Nanobody design against a DUF1801 domain-containing protein

The binder, a nanobody, covers a mostly helical surface of a DUF1801 domain-containing protein from Actinomycetes. Alanines, a leucine and a loop valine offer nonpolar contact there, among charged and polar side chains. All structures and outcomes here are computed, and none is confirmed by experiment.

Target sequence: MTPGRQPDRNDNQTGPTDVVPAEWIASLPTARQRDDGAQLLQIFGKATGVEPVMWGPSIVGYGALHYRYASGREGDTAKVGFSPRSSAISLYGLQVPGAQDHLVQLGRHRLGAGCVYVPTLAQANLDVLAEVVALAWRA

Starting nanobody, numbered sequentially rather than by an antibody scheme: QVQLQESGGGLVQAGGSLRLSCAASGSDISDYFAGWYRQAPGKQREFVAISYKTITSYAGSVKGRFTISRDNAKNTVYLQMNSLEPEDTAVYYCNVLIDGKRYWGQGTQVTVSA

Predicted starting complex, target first:
Amino acid sequence: MTPGRQPDRNDNQTGPTDVVPAEWIASLPTARQRDDGAQLLQIFGKATGVEPVMWGPSIVGYGALHYRYASGREGDTAKVGFSPRSSAISLYGLQVPGAQDHLVQLGRHRLGAGCVYVPTLAQANLDVLAEVVALAWRA
Amino acid sequence: QVQLQESGGGLVQAGGSLRLSCAASGSDISDYFAGWYRQAPGKQREFVAISYKTITSYAGSVKGRFTISRDNAKNTVYLQMNSLEPEDTAVYYCNVLIDGKRYWGQGTQVTVSA
Repeated sequence: MTPGRQPDRNDNQTGPTDVVPAEWIASLPTARQRDDGAQLLQIFGKATGVEPVMWGPSIVGYGALHYRYASGREGDTAKVGFSPRSSAISLYGLQVPGAQDHLVQLGRHRLGAGCVYVPTLAQANLDVLAEVVALAWRA
Repeated sequence: QVQLQESGGGLVQAGGSLRLSCAASGSDISDYFAGWYRQAPGKQREFVAISYKTITSYAGSVKGRFTISRDNAKNTVYLQMNSLEPEDTAVYYCNVLIDGKRYWGQGTQVTVSA
């Protein structure tokens, strides 16, 4: 499930918060989460040219996409974003047309329902990541 | 143990400038998160500016008027405040995060008169 397209029913209440993303990243429990988070802030910030906001408790998001369910319920989600989790990094909004050519060169990763998971940035090609974030941002 | 000493607060007329300093001792704060926060009477403490590695960010109300900077040789973080308005009146606090642990200064009063 990606935050930019089709949120599942259980998390359709997620929206922006006032928590400062860089402060949240700097408060994460492990050095690796803090270091990876700081690198992601730089990569996504450069690629998008906008300030991030927190979406819910753990998603650093850039931009917004509006969605509407068949029920008529509406909401917003981040266009692209990331979440450093304890066992992996979740990357949101990157599965756009043309992204597959970049993702095959990203390094170790898994694809979920609209998400890309990498275990750490140490195992990822950061130039490729920057390219795919930029591609997704323009889409 | 990390200690933070703020200075540079005071009384200034609207339109004026002040430069706040936050000198750290007990640990090198280069490349750690450092931030300025403020609390006006009767309000919650709010974010003003942060510096973390290569990243800076500002509250919307101060963007373009305030600048956070560092002098790593002096282990000091600064907040340059220009075009001050009465709404900037508050106690300003310096904050750093070192290995996930938060350290605060004692605060310095900034008062902006009309």

At the start, binder Phe33 in CDR1 lies against target Ala22, Glu23 and Ala26, while CDR2 reaches across target Ala38, Leu41 and Gln42. Binder Lys53, Asp99 and Arg102 form salt bridges with target Asp35, Arg34 and Glu23, respectively. This design is the first running best.

1. The interface after Ser57His + Gly100Val is predicted to be far less stable. Binder Ser57 in CDR2 originally hydrogen-bonds to target Glu51, and Gly100 in CDR3 grazes target Ala26 and Arg34. Both mutations add bulk, but the candidate cannot be placed reliably, so the cause remains unclear.

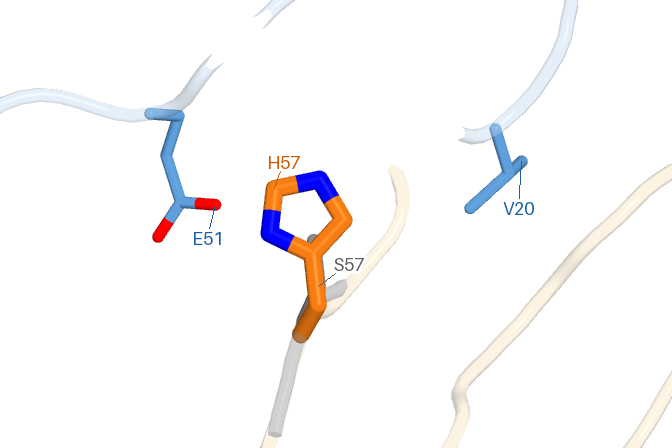
Ser57His is overlaid on the earlier pose near target Val20 and Glu51, with the old side chain gray, the new one orange and target residues blue. Only one of the repeated predictions is pictured each time, with dashes for its possible hydrogen bonds; the text follows the consensus of the predictions, so the two can differ.

2. The predicted effect of Thr56His + Gly100Asp + Arg102Gly on binding is a large reduction. No dependable pose emerges. Binder positions 56 and 100 have little contact to lose, whereas Arg102 in CDR3 both rests on target Glu23 and pairs with its charge. Glycine cannot replace that side chain, which may contribute.

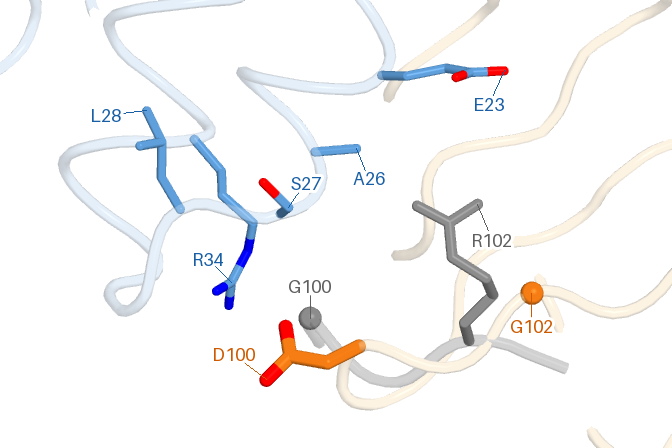
Gly100Asp + Arg102Gly is shown near target Glu23, Ala26 and Arg34.

3. In the Phe33His + Ser57Arg candidate, the binder's modelled hold is much weaker. Its placement is uncertain. Histidine puts a more polar ring where binder Phe33 covers target alanines, and any attraction between the new arginine and target Glu51 fails to rescue the pair.

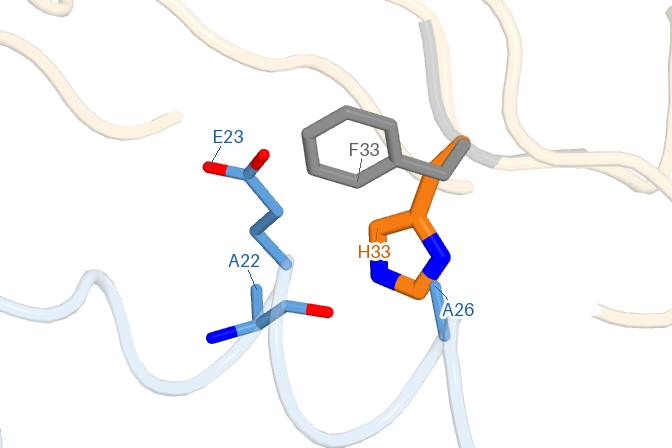
Phe33His is overlaid on the earlier pose beside target Ala22, Glu23 and Ala26.

4. After Phe33Tyr + Ile55Phe, the computed interface is less stable. The pose shifts, with binder Tyr33 meeting target Ile25, Ala26 and Arg34, and position 55 extending from target Leu41 to Ala22 and Ala38 as well. Binder Tyr52 leaves target Ala26 and hydrogen-bonds to Asp35, while binder Ser57 loses its bond to target Glu51. The gains apparently do not cover the losses.

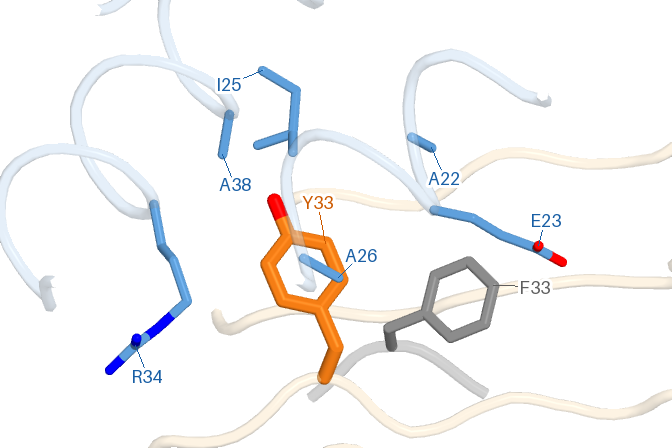
Phe33Tyr is shown among target Ala22, Ile25, Ala26 and Arg34.

5. Judged against the running best, Tyr52Phe + Ile55Phe + Leu97Ile reduces predicted binding. Binder Phe52 lies on target Asp35 and Ala38, without a hydroxyl to offer the acid. Binder Phe55 spans target Ala22, Leu41 and Gln42, and Ile97 in CDR3 retains target Ala26. The pose shifts and binder Phe33 loses target Ala22 and Glu23, but no single cause stands out.

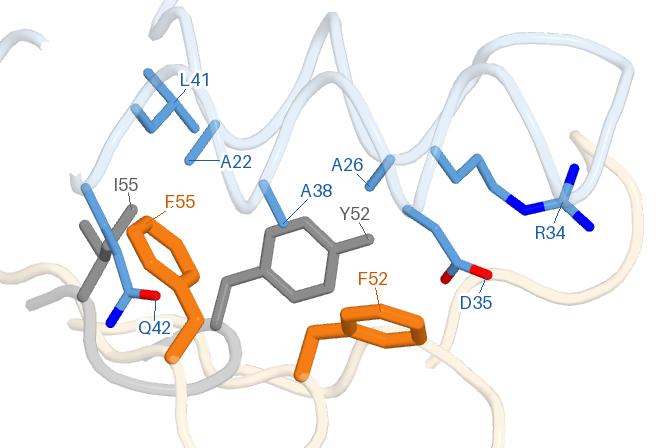
Tyr52Phe + Ile55Phe is shown with target Ala22, Asp35, Ala38, Leu41 and Gln42.

6. With Phe33Asn + Ile50Val, the binder's hold is expected to be far weaker. No convincing complex forms in the prediction. Both original binder residues touch target Ala22, so shrinking them and making one polar plausibly strips nonpolar cover from that helix.

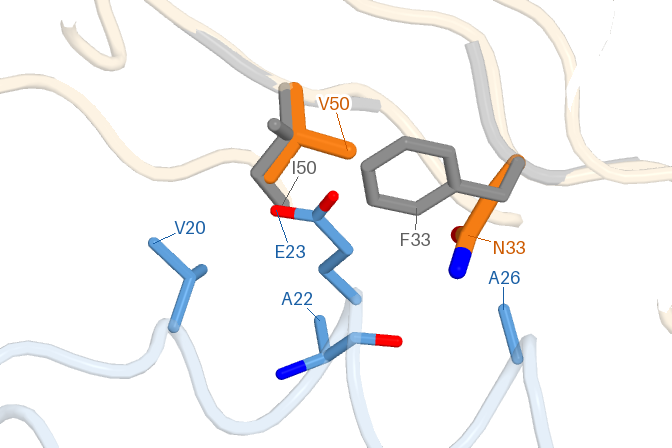
Phe33Asn + Ile50Val is overlaid on the earlier pose near target Val20, Ala22, Glu23 and Ala26.

7. The interface after Ile55Met + Ser57Phe + Arg102Lys is predicted to be more stable. In a shifted pose, binder position 57 trades its hydrogen bond to target Glu51 for packing against Ala22, Ala38, Leu41 and Gln42. The small alanines plausibly leave room for a ring. Binder position 55 moves from target Leu41 to Ala38, Gln39 and Gln42, and binder Lys102 preserves the salt bridge to target Glu23. Binder Tyr52 gains a hydrogen bond to target Asp35, while binder Phe33 exchanges target Ala22 and Glu23 for Arg34. No mutation is isolated, and all three carry forward as the running best.

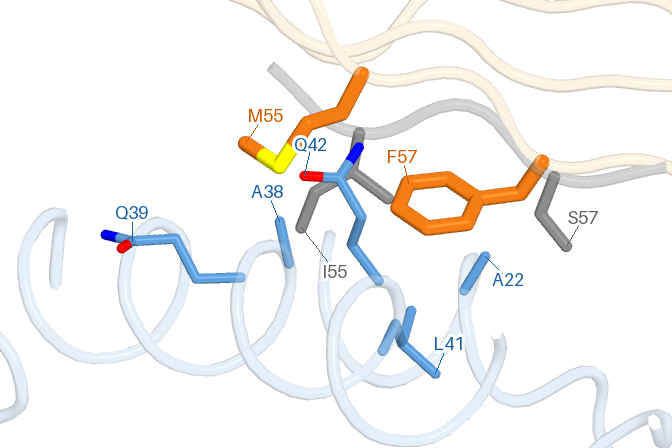
Ile55Met + Ser57Phe is shown by target Ala22, Ala38, Gln39, Leu41 and Gln42, with the old binder overlaid on the new pose.

8. The computed effect of Phe33Tyr + Leu97Tyr + Lys102Asn on binding is a reduction. Binder Tyr33 adds a hydrogen bond to the backbone of target Arg34, and binder Tyr97 adds one to target Glu23. However, neutral Asn102 gives up the binder's salt bridge to that glutamate, and binder Phe57 loses target Gln42. These losses may outweigh the new bonds.

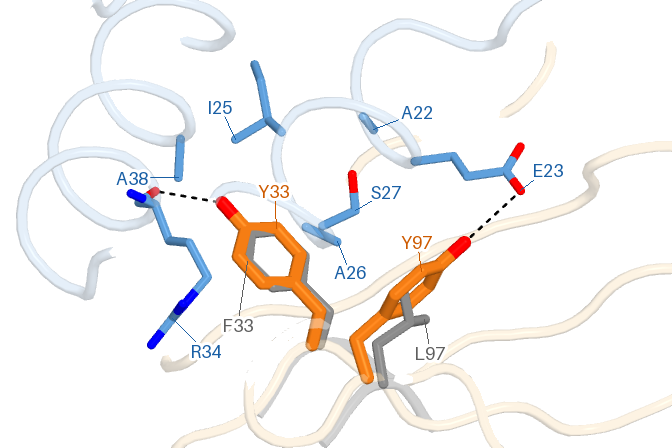
Phe33Tyr + Leu97Tyr is shown with target Glu23, Ala26, Ser27 and Arg34.

9. In the Phe57Ser + Lys102Asn candidate, the predicted hold is much weaker. Binder Ser57 only brushes target Ala22 and Glu51, and Asn102 again finds no lasting partner. Binder Thr54 regains a hydrogen bond to target Gln42, and Met55 swaps target Gln39 for Leu41. The steeper fall than in candidate 8 suggests that the ring at 57 matters, although the accompanying mutations differ.

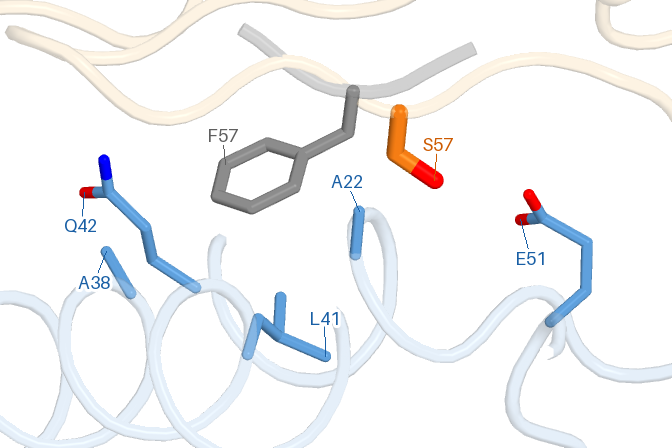
Phe57Ser is shown with target Ala22, Ala38, Leu41, Gln42 and Glu51.

10. After Tyr52Asp + Phe57Leu, the modelled interface is far less stable. The binder adopts a different pose, with its Asp52 pairing with target Lys46 and its Leu57 touching target Gln42 and Ile43. Replacing a hydrogen-bond donor with an acid beside target Asp35 could cause repulsion and encourage this move.

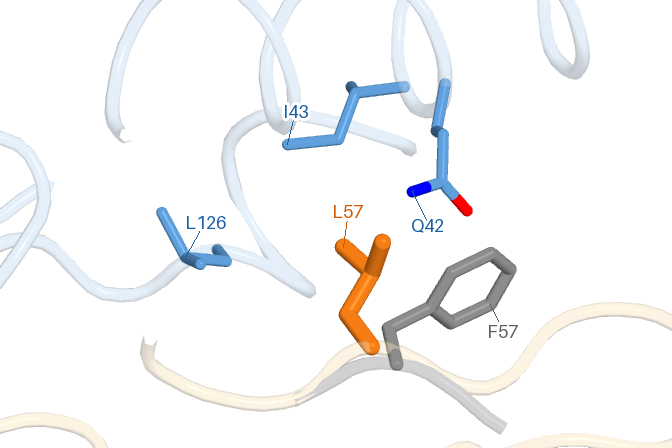
Phe57Leu is shown near target Gln42, Ile43 and Leu126, with the old binder overlaid on the new pose.

11. The effect of Phe33Arg + Tyr52Gln + Leu97Phe is a large reduction in predicted binding. The candidate has no trustworthy pose to inspect. It removes the rings covering target Ala26, Arg34, Asp35 and Ala38, and binder Arg33 may also repel target Arg34.

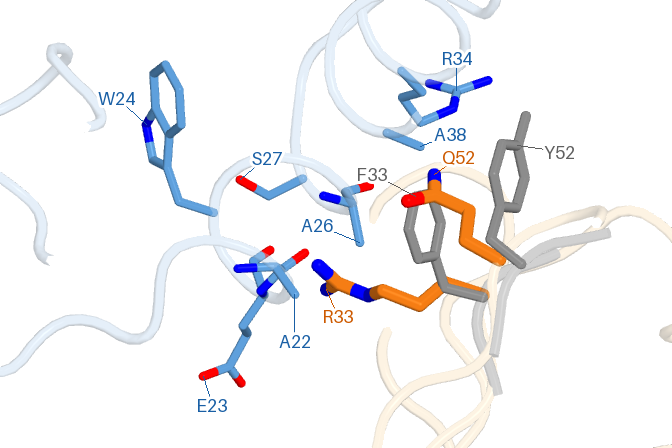
Phe33Arg + Tyr52Gln is overlaid on the earlier pose near target Ala26, Arg34 and Ala38.

12. With Phe33Trp + Met55Asp, the computed hold is far weaker. The binding mode is unresolved. Tryptophan may be too bulky beside target Ala26 and Arg34, while short, charged aspartate seems a poor substitute for methionine along target Ala38, Gln39 and Gln42.

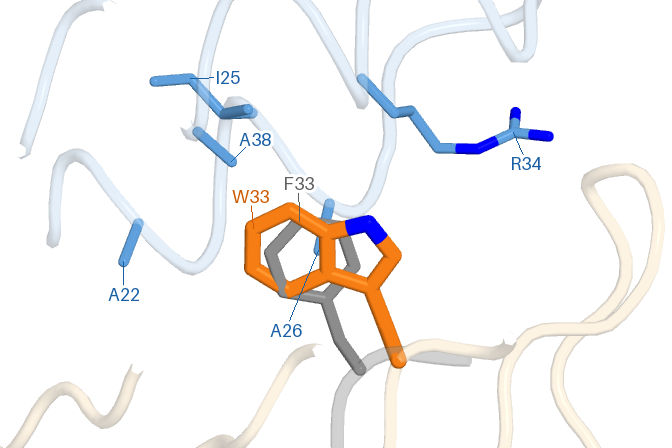
Phe33Trp is shown among target Ile25, Ala26, Arg34 and Ala38.

13. The interface after Phe33Ala + Leu97Val is predicted to be less stable. Binder Ala33 keeps target Ala26 but no longer reaches Arg34, and binder Val97 touches target Ser27 instead of Ala26. The smaller side chains appear to fit but cover less of the helix.

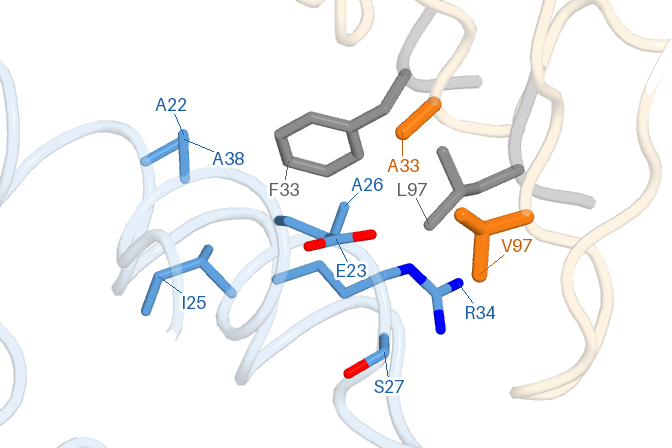
Phe33Ala + Leu97Val is shown with target Ala26, Ser27 and Arg34.

14. Against the running best, Phe33Leu + Ile50Tyr + Phe57Thr sharply reduces expected binding. No reliable placement results. The binder loses two interface rings and gains one at position 50, where isoleucine only skims target Ala22. Lost packing and crowding are both possible.

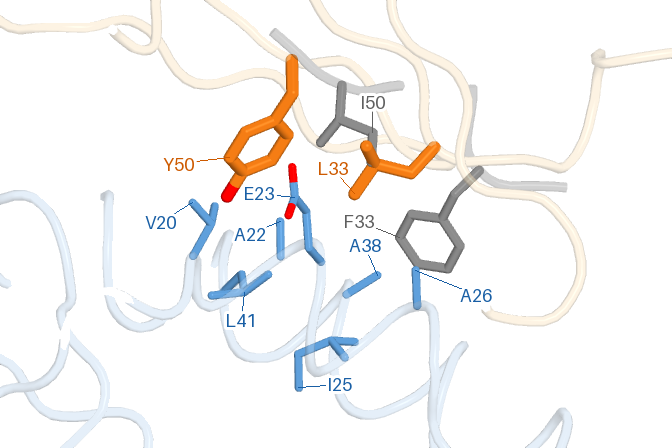
Phe33Leu + Ile50Tyr is shown near target Val20, Ala22, Ala26 and Leu41.

15. In the Ala59Lys + Leu97Ile candidate, the predicted hold is stronger. Binder Ile97 keeps target Ala26 and adds packing against Glu23. Binder Lys59, like the alanine before it, has only marginal contact with target Glu51, though longer-range charge attraction may help. Leu97Ile also appears in the weaker candidate 5, and neither mutation can be credited alone. Both carry forward.

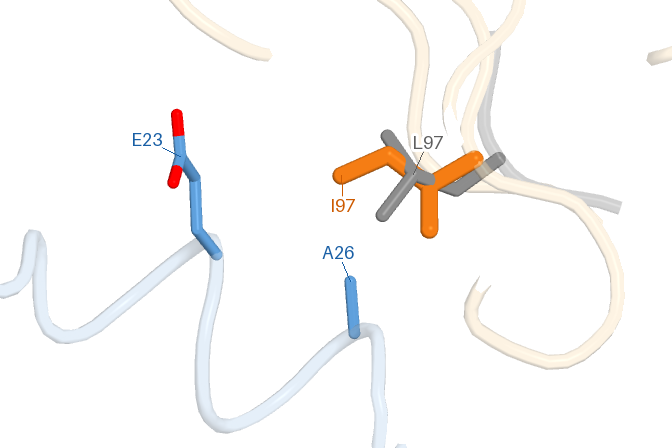
Leu97Ile is shown beside target Glu23 and Ala26.

The best design overall is candidate 15, carrying Ile55Met + Ser57Phe + Ala59Lys + Leu97Ile + Arg102Lys. Its interface is confidently modelled, and its predicted binding is far better than the start's.

Final sequence: QVQLQESGGGLVQAGGSLRLSCAASGSDISDYFAGWYRQAPGKQREFVAISYKTMTFYKGSVKGRFTISRDNAKNTVYLQMNSLEPEDTAVYYCNVIIDGKKYWGQGTQVTVSA

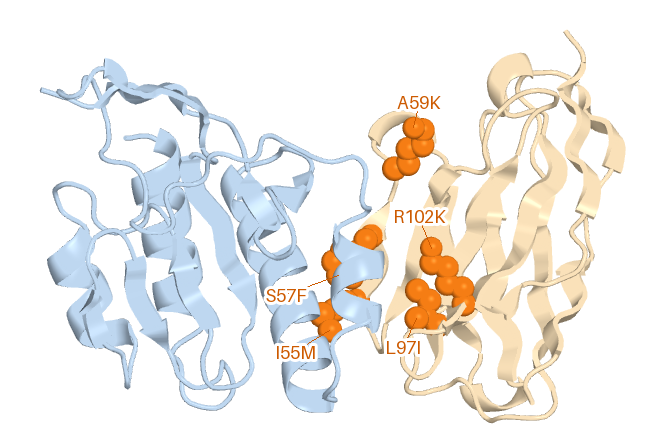
The final complex shows the target in pale blue and the binder in pale orange, with side chains that differ from the start as orange spheres.

The predictions favor a binder that covers this target's alanine-bearing helices with aromatic and aliphatic side chains. Binder Phe57 lies over target Ala38, Leu41 and Gln42, with flexible Met55 alongside. Binder Phe33 covers target Ile25, Ala26 and Arg34, and binder Ile97 meets target Glu23 and Ala26. In the framework, Phe47 rests on target Val20.

They also favor partners for the target's acids: binder Tyr52 and Lys53 for Asp35, binder Tyr37 and a positive side chain at 102 for Glu23, and the backbone of binder Gly60 for Glu51.

Combinations that remove the binder's ring at 57 or its charge at 102, or put an acid at 52 or 55, are best avoided. Every candidate replacing binder Phe33 also fares worse, although each carries other mutations, so all these preferences remain inferences from combined changes.